The target is a helix-turn-helix domain protein from Alphaproteobacteria. The site considered here is a mostly helical surface with adjoining loops, where hydrophobic side chains lie among acidic ones.

Target sequence: MLAKMGQAQSSETTELRQAAGAWMREAREARGISQRELAKLLQLDYYTFISQLENGRGRIPPNRYRDWAEALGMDHKIFAKQLLMYYDPVTYEILFADDVTAAGHQEG

The binder is a nanobody (VHH) with this starting sequence: QLQLVESGGGLVQAGGSMRLSCAASGTIKNDEMGWHRQAPGKQRELVAKIFFDYIRYDDSVKGRFTISRDNTKNTVYLQMNSLKVEDTAVYYCAAYRIPGSATVYWGQGTQVTVSS

A model of the two together, with the target as the first chain:
């Protein structure tokens, strides 16, 4: 039933992408910027890519992670770690399962 | 801002059982959630985490504690069985959401005391 090691079912991937999208929307709204303003910060031709991502369609390209973290006002390492949890939860578990992370505590 | 409120703690005899609840003020279905505990004079330590179908326990509680959640009630649970005196601690609910500058949201904690 559960094929979790390196394999994700289509519906699980959809739920994870929707979770990532919701998280991105919350981060953008917390910074107080519109989808169009974020698109400008990221130098995107149209904001519809952001709308699609926030609705769970597609993914942020890894070569743009630094740009997205900066546009959202987030630390690069925290941003990448959070996206890994949504985009590849198996690798996230392998790398961070033993992390005891709380507000103000940082461990590499 | 998400608020977390723990309940269900109290006094229990060793070998007994107790269920903790953590009520969230908003939707938690997309979040990694967890339970931590802090014994007197010690640092807060992880007890259990849950994210979708991915669950992890600290080795000291494996087989005795079960984390679960009900997304329709925005509530996370910790079922604690076969309790030991060393499980005595304040238990904290955590949400590992990082919107903007926030990294972890904590509840105020619930005391669990296990007597011999």
């Amino acid at each position: 039933m559960l094929a979790k090691m390196g394999q994700a079912q289509s519906s699980e991937t959809t739920e994870l992408r929707q979770a990532a999208g919701a998280w991105m929307r919350e981060a953008r709204e917390a910074r107080g910027i519109s989808q169009r303003e974020l698109a400008k910060l990221l130098q995107l031709d149209y904001y519809t890519f952001i709308s699609q991502l926030e609705n769970g369609r597609g993914r942020i390209p890894p070569n743009r992670y630094r740009d997205w973290a900066e546009a959202l006002g987030m630390d690069h390492k925290i941003f990448a770690k959070q996206l890994l949890m949504y985009y590849d939860p198996v690798t996230y578990e392998i790398l961070f399962a033993d992390d005891v992370t709380a507000a103000g505590h940082q461990e590499g | 801002q998400l608020q977390l409120v723990e309940s269900g703690g109290g006094l229990v005899q060793a070998g007994g059982s107790m269920r903790l609840s953590c009520a969230a003020s908003g939707t938690i279905k997309n979040d990694e959630m967890g339970w931590h505990r802090q014994a007197p004079g010690k640092q807060r330590e992880l007890v259990a985490k849950i994210f979708f179908d991915y669950i992890r326990y600290d080795d000291s509680v494996k087989g005795r504690f079960t984390i679960s959640r009900d997304n329709t009630k925005n509530t996370v649970y910790l079922q604690m069985n076969s309790l030991k005196v060393e499980d005595t601690a304040v238990y904290y609910c955590a949400a590992y959401r990082i919107p903007g500058s926030a990294t972890v949201y904590w509840g105020q904690g619930t005391q669990v005391t296990v007597s011999s």

All structures and binding outcomes are computed predictions, and none is measured experimentally. Numbering is sequential along each chain and follows no antibody scheme. Mutations are always in the binder, and each variant is built on and compared with the incumbent, the best design so far.

The first variant, Y54N/Y96L, replaces tyrosines in CDR2 and CDR3 with a small amide and an aliphatic side chain. The starting design cannot be placed reliably on the target, so its residues have no known partners. The pair is predicted to impair binding. The variant's placement is also uncertain, leaving no contacts to explain the result.

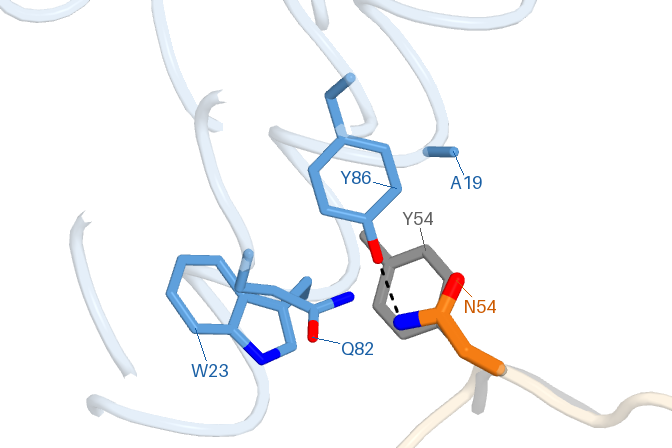
Y54N near target A19, W23, Q82 and Y86, with the old binder laid onto the new pose, the old side chain gray, the new one orange and target residues blue. The close-ups each come from a single predicted structure, whose polar contacts are dashed; the discussion ignores those that don't recur across predictions.

R56K/Y96H keeps a positive charge in CDR2 and puts a smaller, more polar ring in CDR3. The result is a predicted loss, again without a dependable model of the complex.

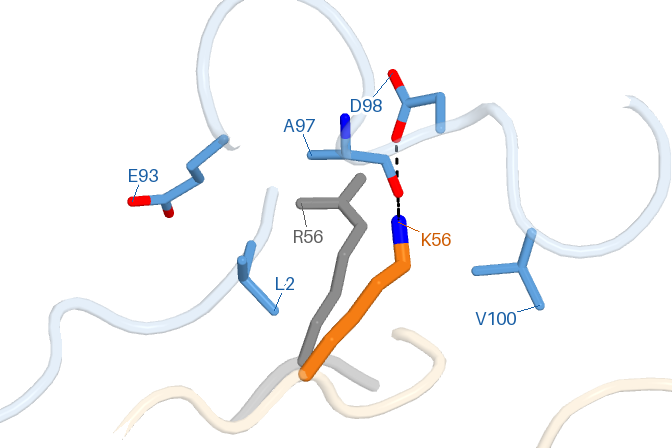
R56K beside target E93, A97, D98 and V100.

N30D/A102E adds one negative charge to CDR1 and another to CDR3. This is expected to hurt binding. Repulsion from the acidic site is conceivable, but there is no settled pose to support the idea.

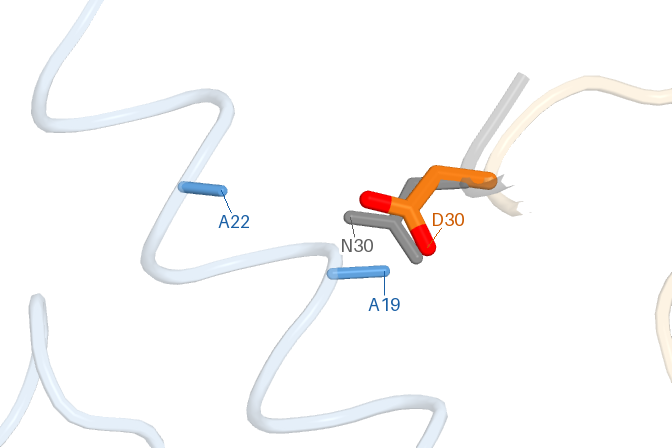
N30D with target A19 and A22.

F51T/G100F removes an aromatic ring from CDR2 and installs one at a flexible CDR3 glycine. Binding is predicted to suffer. The interface stays unresolved, and the two effects cannot be separated.

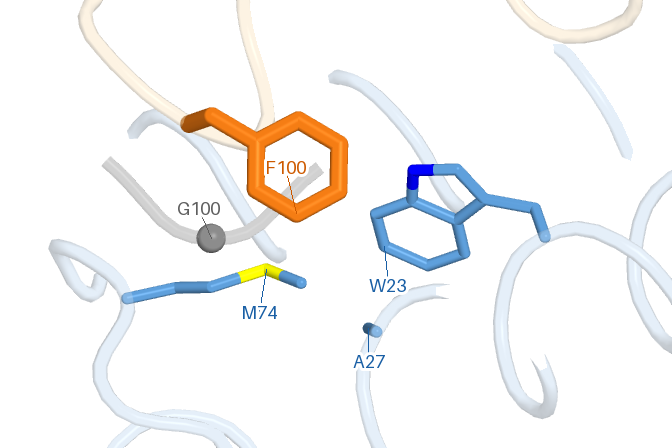
G100F near target W23, A27 and M74.

F51L/Y96L turns aromatic residues in CDR2 and CDR3 into leucines, which are hydrophobic but lack a flat ring. A predicted loss follows, with no trustworthy contacts to interpret.

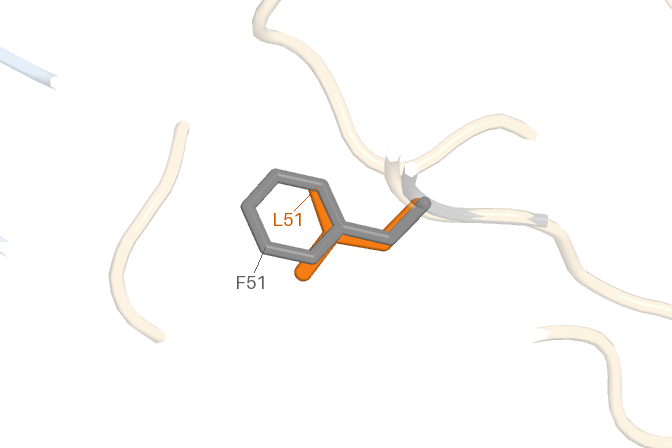
F51L, with the old binder overlaid on the new pose and no target residue near enough to draw.

N30D/Y54I combines an acidic CDR1 residue with a branched hydrophobic one in CDR2. It is predicted to impair binding, and the nanobody's position remains in doubt.

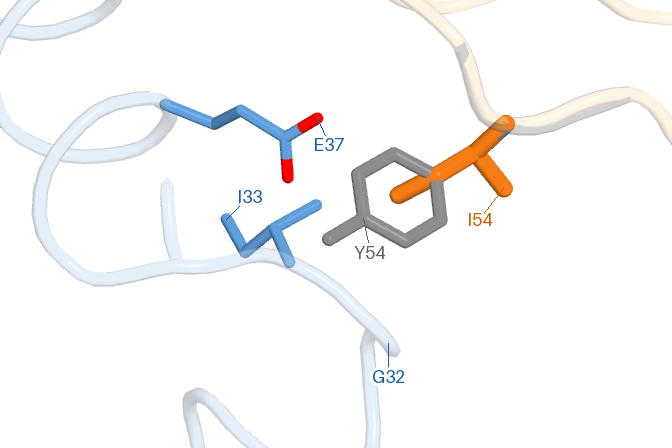
Y54I near target G32, I33 and E37, with the old binder overlaid on the new pose.

F51M/Y54L exchanges two CDR2 rings for more flexible nonpolar side chains. The exchange is expected to hurt, for reasons the uncertain model cannot supply.

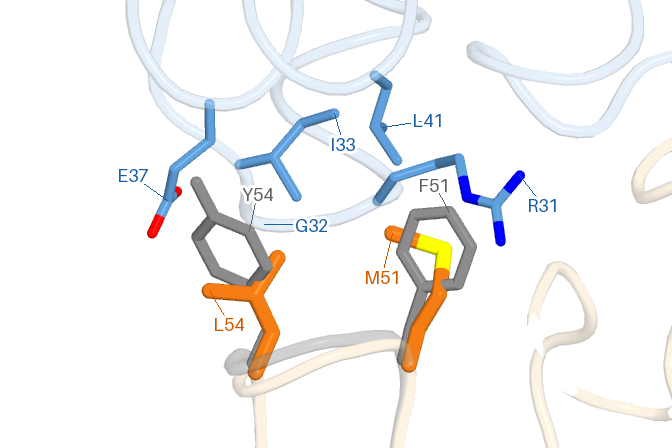
F51M/Y54L near target R31, I33, E37 and L41, with the old binder overlaid on the new pose.

K49R/I98L makes conservative changes, preserving a positive charge in CDR2 and a hydrophobic residue in CDR3. It gives a predicted loss and no well-defined complex, so the starting design remains the incumbent.

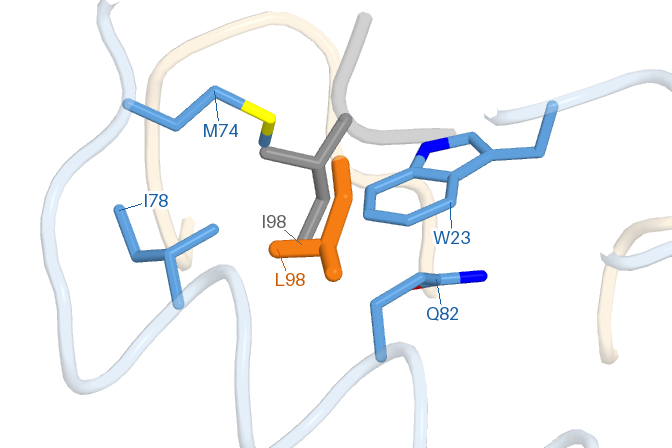
I98L among target W23, M74, I78 and Q82.

I55T/R56W alters adjacent CDR2 residues whose contacts are likewise unknown, making one more polar and the other aromatic. The pair is predicted to improve binding greatly, and both mutations are carried forward. The nanobody now adopts a well-defined pose, in which its W56 rests against target loop residues A97 and D98 while its T55 makes no lasting contact. The broad indole plausibly gives this loop a better packing surface than a flexible arginine does, although an indirect contribution from T55 cannot be excluded.

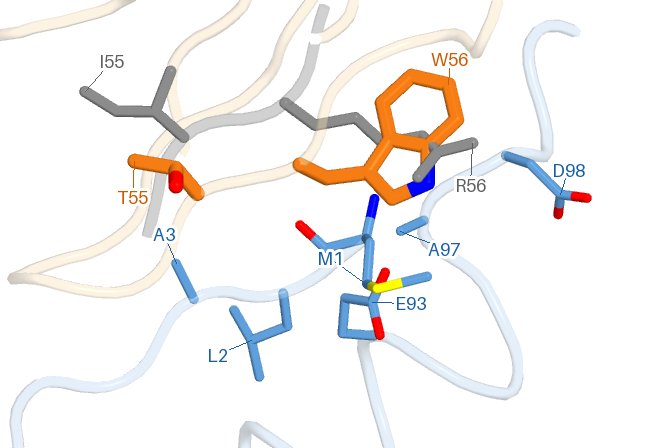
I55T/R56W with target L2, E93, A97 and D98.

I98G/S101W redistributes bulk within CDR3. In the incumbent, binder I98 lies against target Q82 and makes a backbone hydrogen bond to target W23, whereas binder S101 has no steady partner. The outcome is a predicted gain, and this variant becomes the incumbent. In a shifted pose, W101 spreads across target K81, Q82, M85, Y92, T101 and A102. The backbones of binder G98 and G100 both hydrogen-bond to target Q82, and binder P99 reaches target A27 and M74. The tryptophan probably supplies buried surface while the glycine lets the loop settle closer, but neither is tested alone.

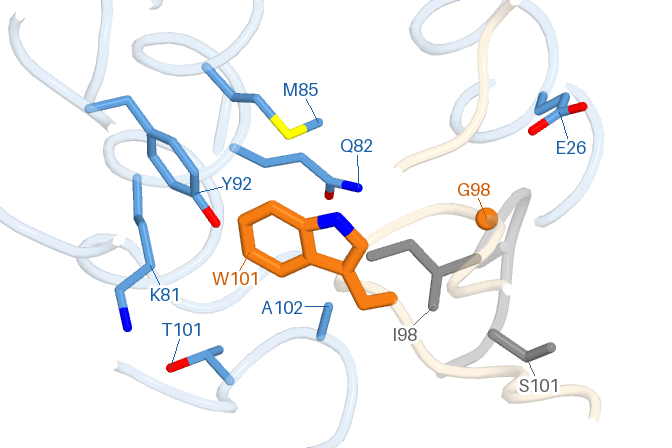
I98G/S101W with target K81, Q82, M85 and Y92, the old binder overlaid on the new pose.

W56R/A102P restores arginine where binder W56 meets target A97 and D98, and introduces proline at a CDR3 position with no stable contact. The predicted loss is large. R56 retains only target A97, and P102 finds no partner. As the pose moves, binder G98, P99 and W101 lose their contacts with target Q82, M74 and M85, respectively. This fits a preference for tryptophan at position 56 despite the acidic surroundings, though the proline may also distort CDR3.

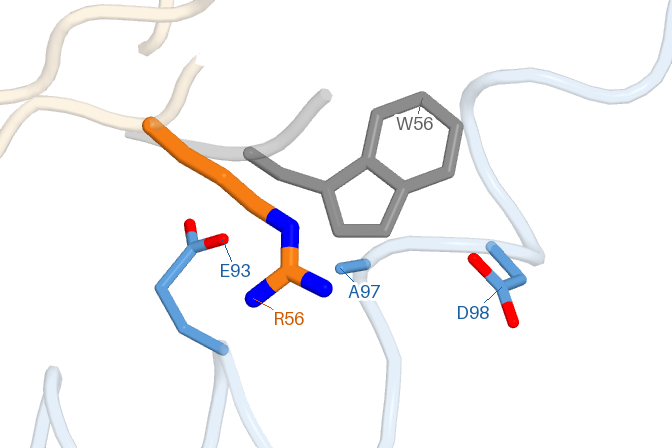
W56R beside target E93, A97 and D98.

P99F/V104Y enlarges two CDR3 residues. Binder P99 sits against target E26, A27 and M74, while binder V104 only grazes target A102, A103 and H105. The pair is expected to hurt binding severely. F99 keeps the proline's partners and adds target W23, and Y104 leans on target A102. However, the pose shifts: binder G100 loses its hydrogen bond to target Q82, and binder W101 leaves target K81 and Q82 while gaining D75. The added contacts apparently fail to compensate for disturbing a loop that proline may help to shape.

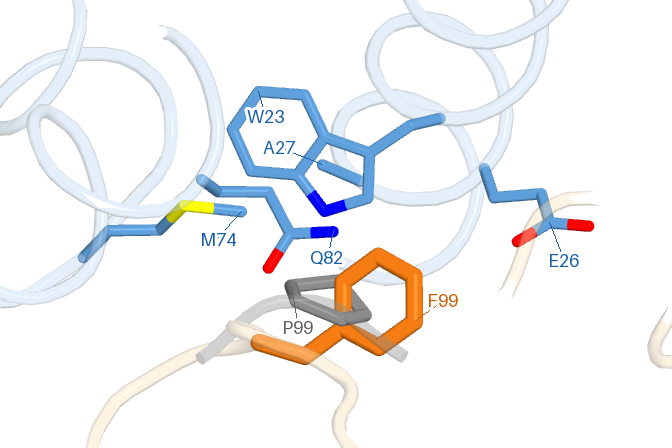
P99F with target W23, E26, A27, M74 and Q82.

F52Y/W101E adds a hydroxyl to the CDR2 ring that covers target E15, L16 and A19, and puts an acid in place of the tryptophan lying over the patch around target M85. It is predicted to impair binding sharply. In the altered pose, Y52 contacts target E12 and L16, while E101 merely brushes target G73, D75 and I78. Binder G98 and P99 also lose contacts. A carboxylate is a poor substitute for an indole on a partly nonpolar patch, which is the likeliest explanation, although F52Y may share the cost.

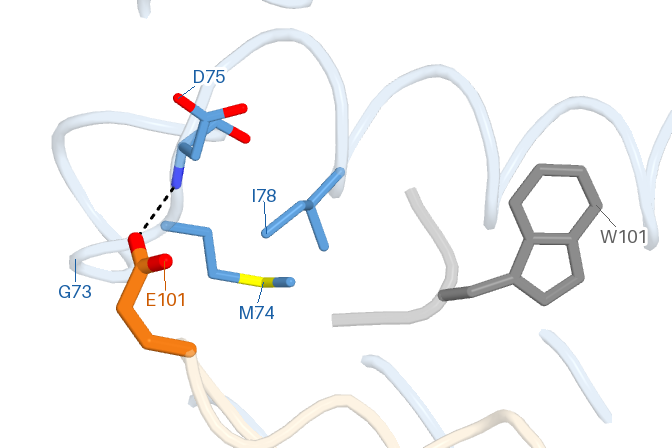
W101E near target G73, M74, D75 and I78, with the old binder overlaid on the new pose.

F51W/Y96F enlarges the CDR2 ring nestled against target L16, M85 and Y86, and removes the hydroxyl from a CDR3 tyrosine that skims target A102. A large predicted loss results. W51 keeps the same three neighbors, and F96 has no consistent contact. The binder shifts, however, separating its E32 from target M85 and breaking the hydrogen bond from its K49 to the backbone of target A97. The indole may be too large to fit here without displacing the surrounding interface.

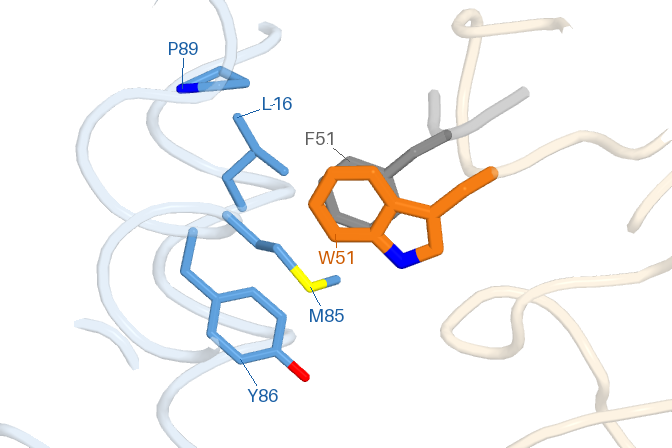
F51W among target L16, M85, Y86 and P89.

T55S/G100S places serines at a CDR2 position in marginal contact with target E93 and at a CDR3 glycine whose backbone bonds to target Q82. These mutations are expected to hurt substantially. S55 remains marginal, and S100 only lightly meets target M74 and I78. Both CDR3 backbone bonds to target Q82 disappear, as does the packing of binder P99 on target M74 and binder W101 on target M85. The losses cluster in CDR3, suggesting that this turn needs glycine's small size or backbone freedom.

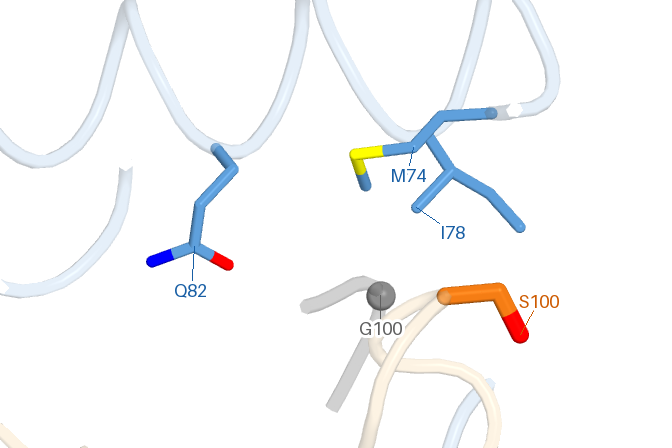
G100S with target M74, I78 and Q82.

D53S/Y96T removes a CDR2 carboxylate lying close to the like-charged target E12, and shortens the CDR3 residue at the edge of target A102. The variant is predicted to improve binding and becomes the incumbent. S53 hydrogen-bonds to target E12 through both backbone and side chain, while T96 stays peripheral. Target E12 now meets binder F52 in place of binder Y54. Binder W56 gains a hydrogen bond to the backbone of target A97 and binder P99 reaches target W23, though binder E32 leaves target M85. Trading repulsion for hydrogen bonds is the probable benefit, but the share due to Y96T is unknown.

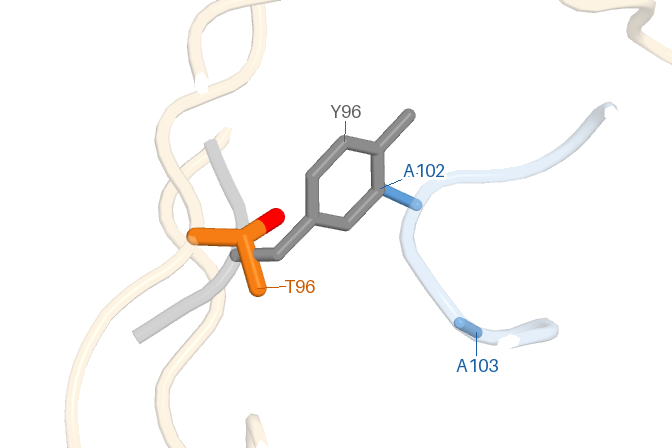
Y96T beside target A102 and A103.

F52G/G98Y strips away the CDR2 ring that contacts target E12, E15, L16 and A19, and adds a ring at the CDR3 glycine bonded to target Q82. The predicted loss is large, and the nanobody can no longer be placed with confidence. Lost hydrophobic packing, crowding of the CDR3 turn, or both could be responsible.

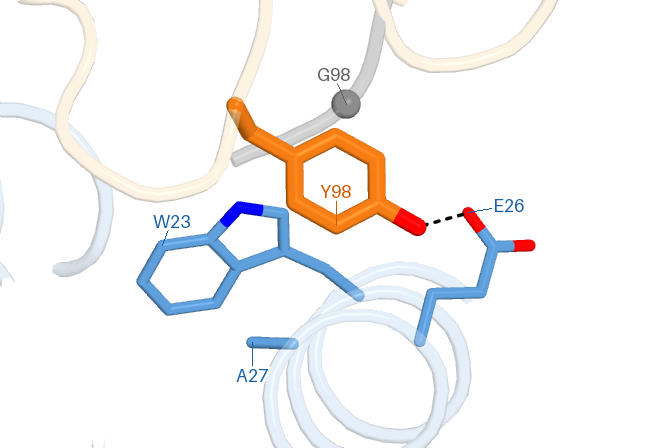
G98Y near target W23, E26 and A27.

The best design overall carries D53S/I55T/R56W/Y96T/I98G/S101W. It has a confidently modelled interface and a large predicted gain in binding over the start.

Final sequence: QLQLVESGGGLVQAGGSMRLSCAASGTIKNDEMGWHRQAPGKQRELVAKIFFSYTWYDDSVKGRFTISRDNTKNTVYLQMNSLKVEDTAVYYCAATRGPGWATVYWGQGTQVTVSS

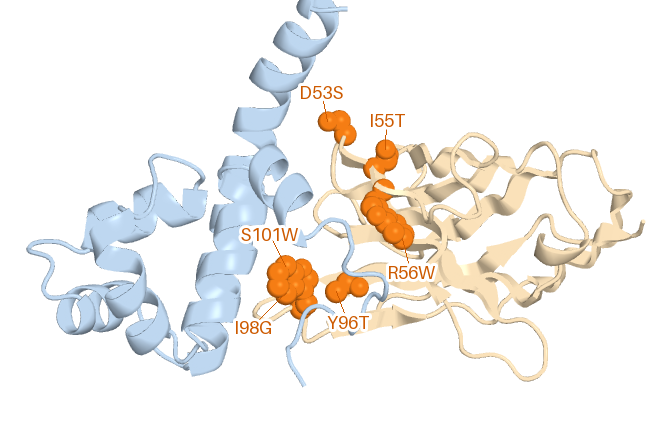
The final complex, with the target pale blue, the binder pale orange and the side chains that differ from the start as orange spheres.

The predictions favor a binder that engages this target through aromatic side chains in CDR2 and CDR3. Tryptophan suits binder position 56, against target A97 and V100, and position 101, across target K81, Q82, M85, Y92 and H105. Phenylalanines at binder positions 51 and 52 cover the helical surface around target L16, and a small, neutral hydrogen-bond donor at position 53 suits target E12. In CDR3, the compact G98, P99, G100 turn presents its backbone to target Q82 and its proline to target W23, E26, A27 and M74. Binder N30, L46, K49 and Y54 add supporting contacts with target A19, V100, the D99 backbone and P89, respectively, whereas binder positions 55 and 96 contribute little directly.

Because the mutations come in pairs, preferences at single positions remain inferences. With that limit, the predictions argue against acidic residues at binder positions 53 and 101, arginine at 56, replacement of either phenylalanine at 51 and 52, and added bulk in the turn from 98 to 100.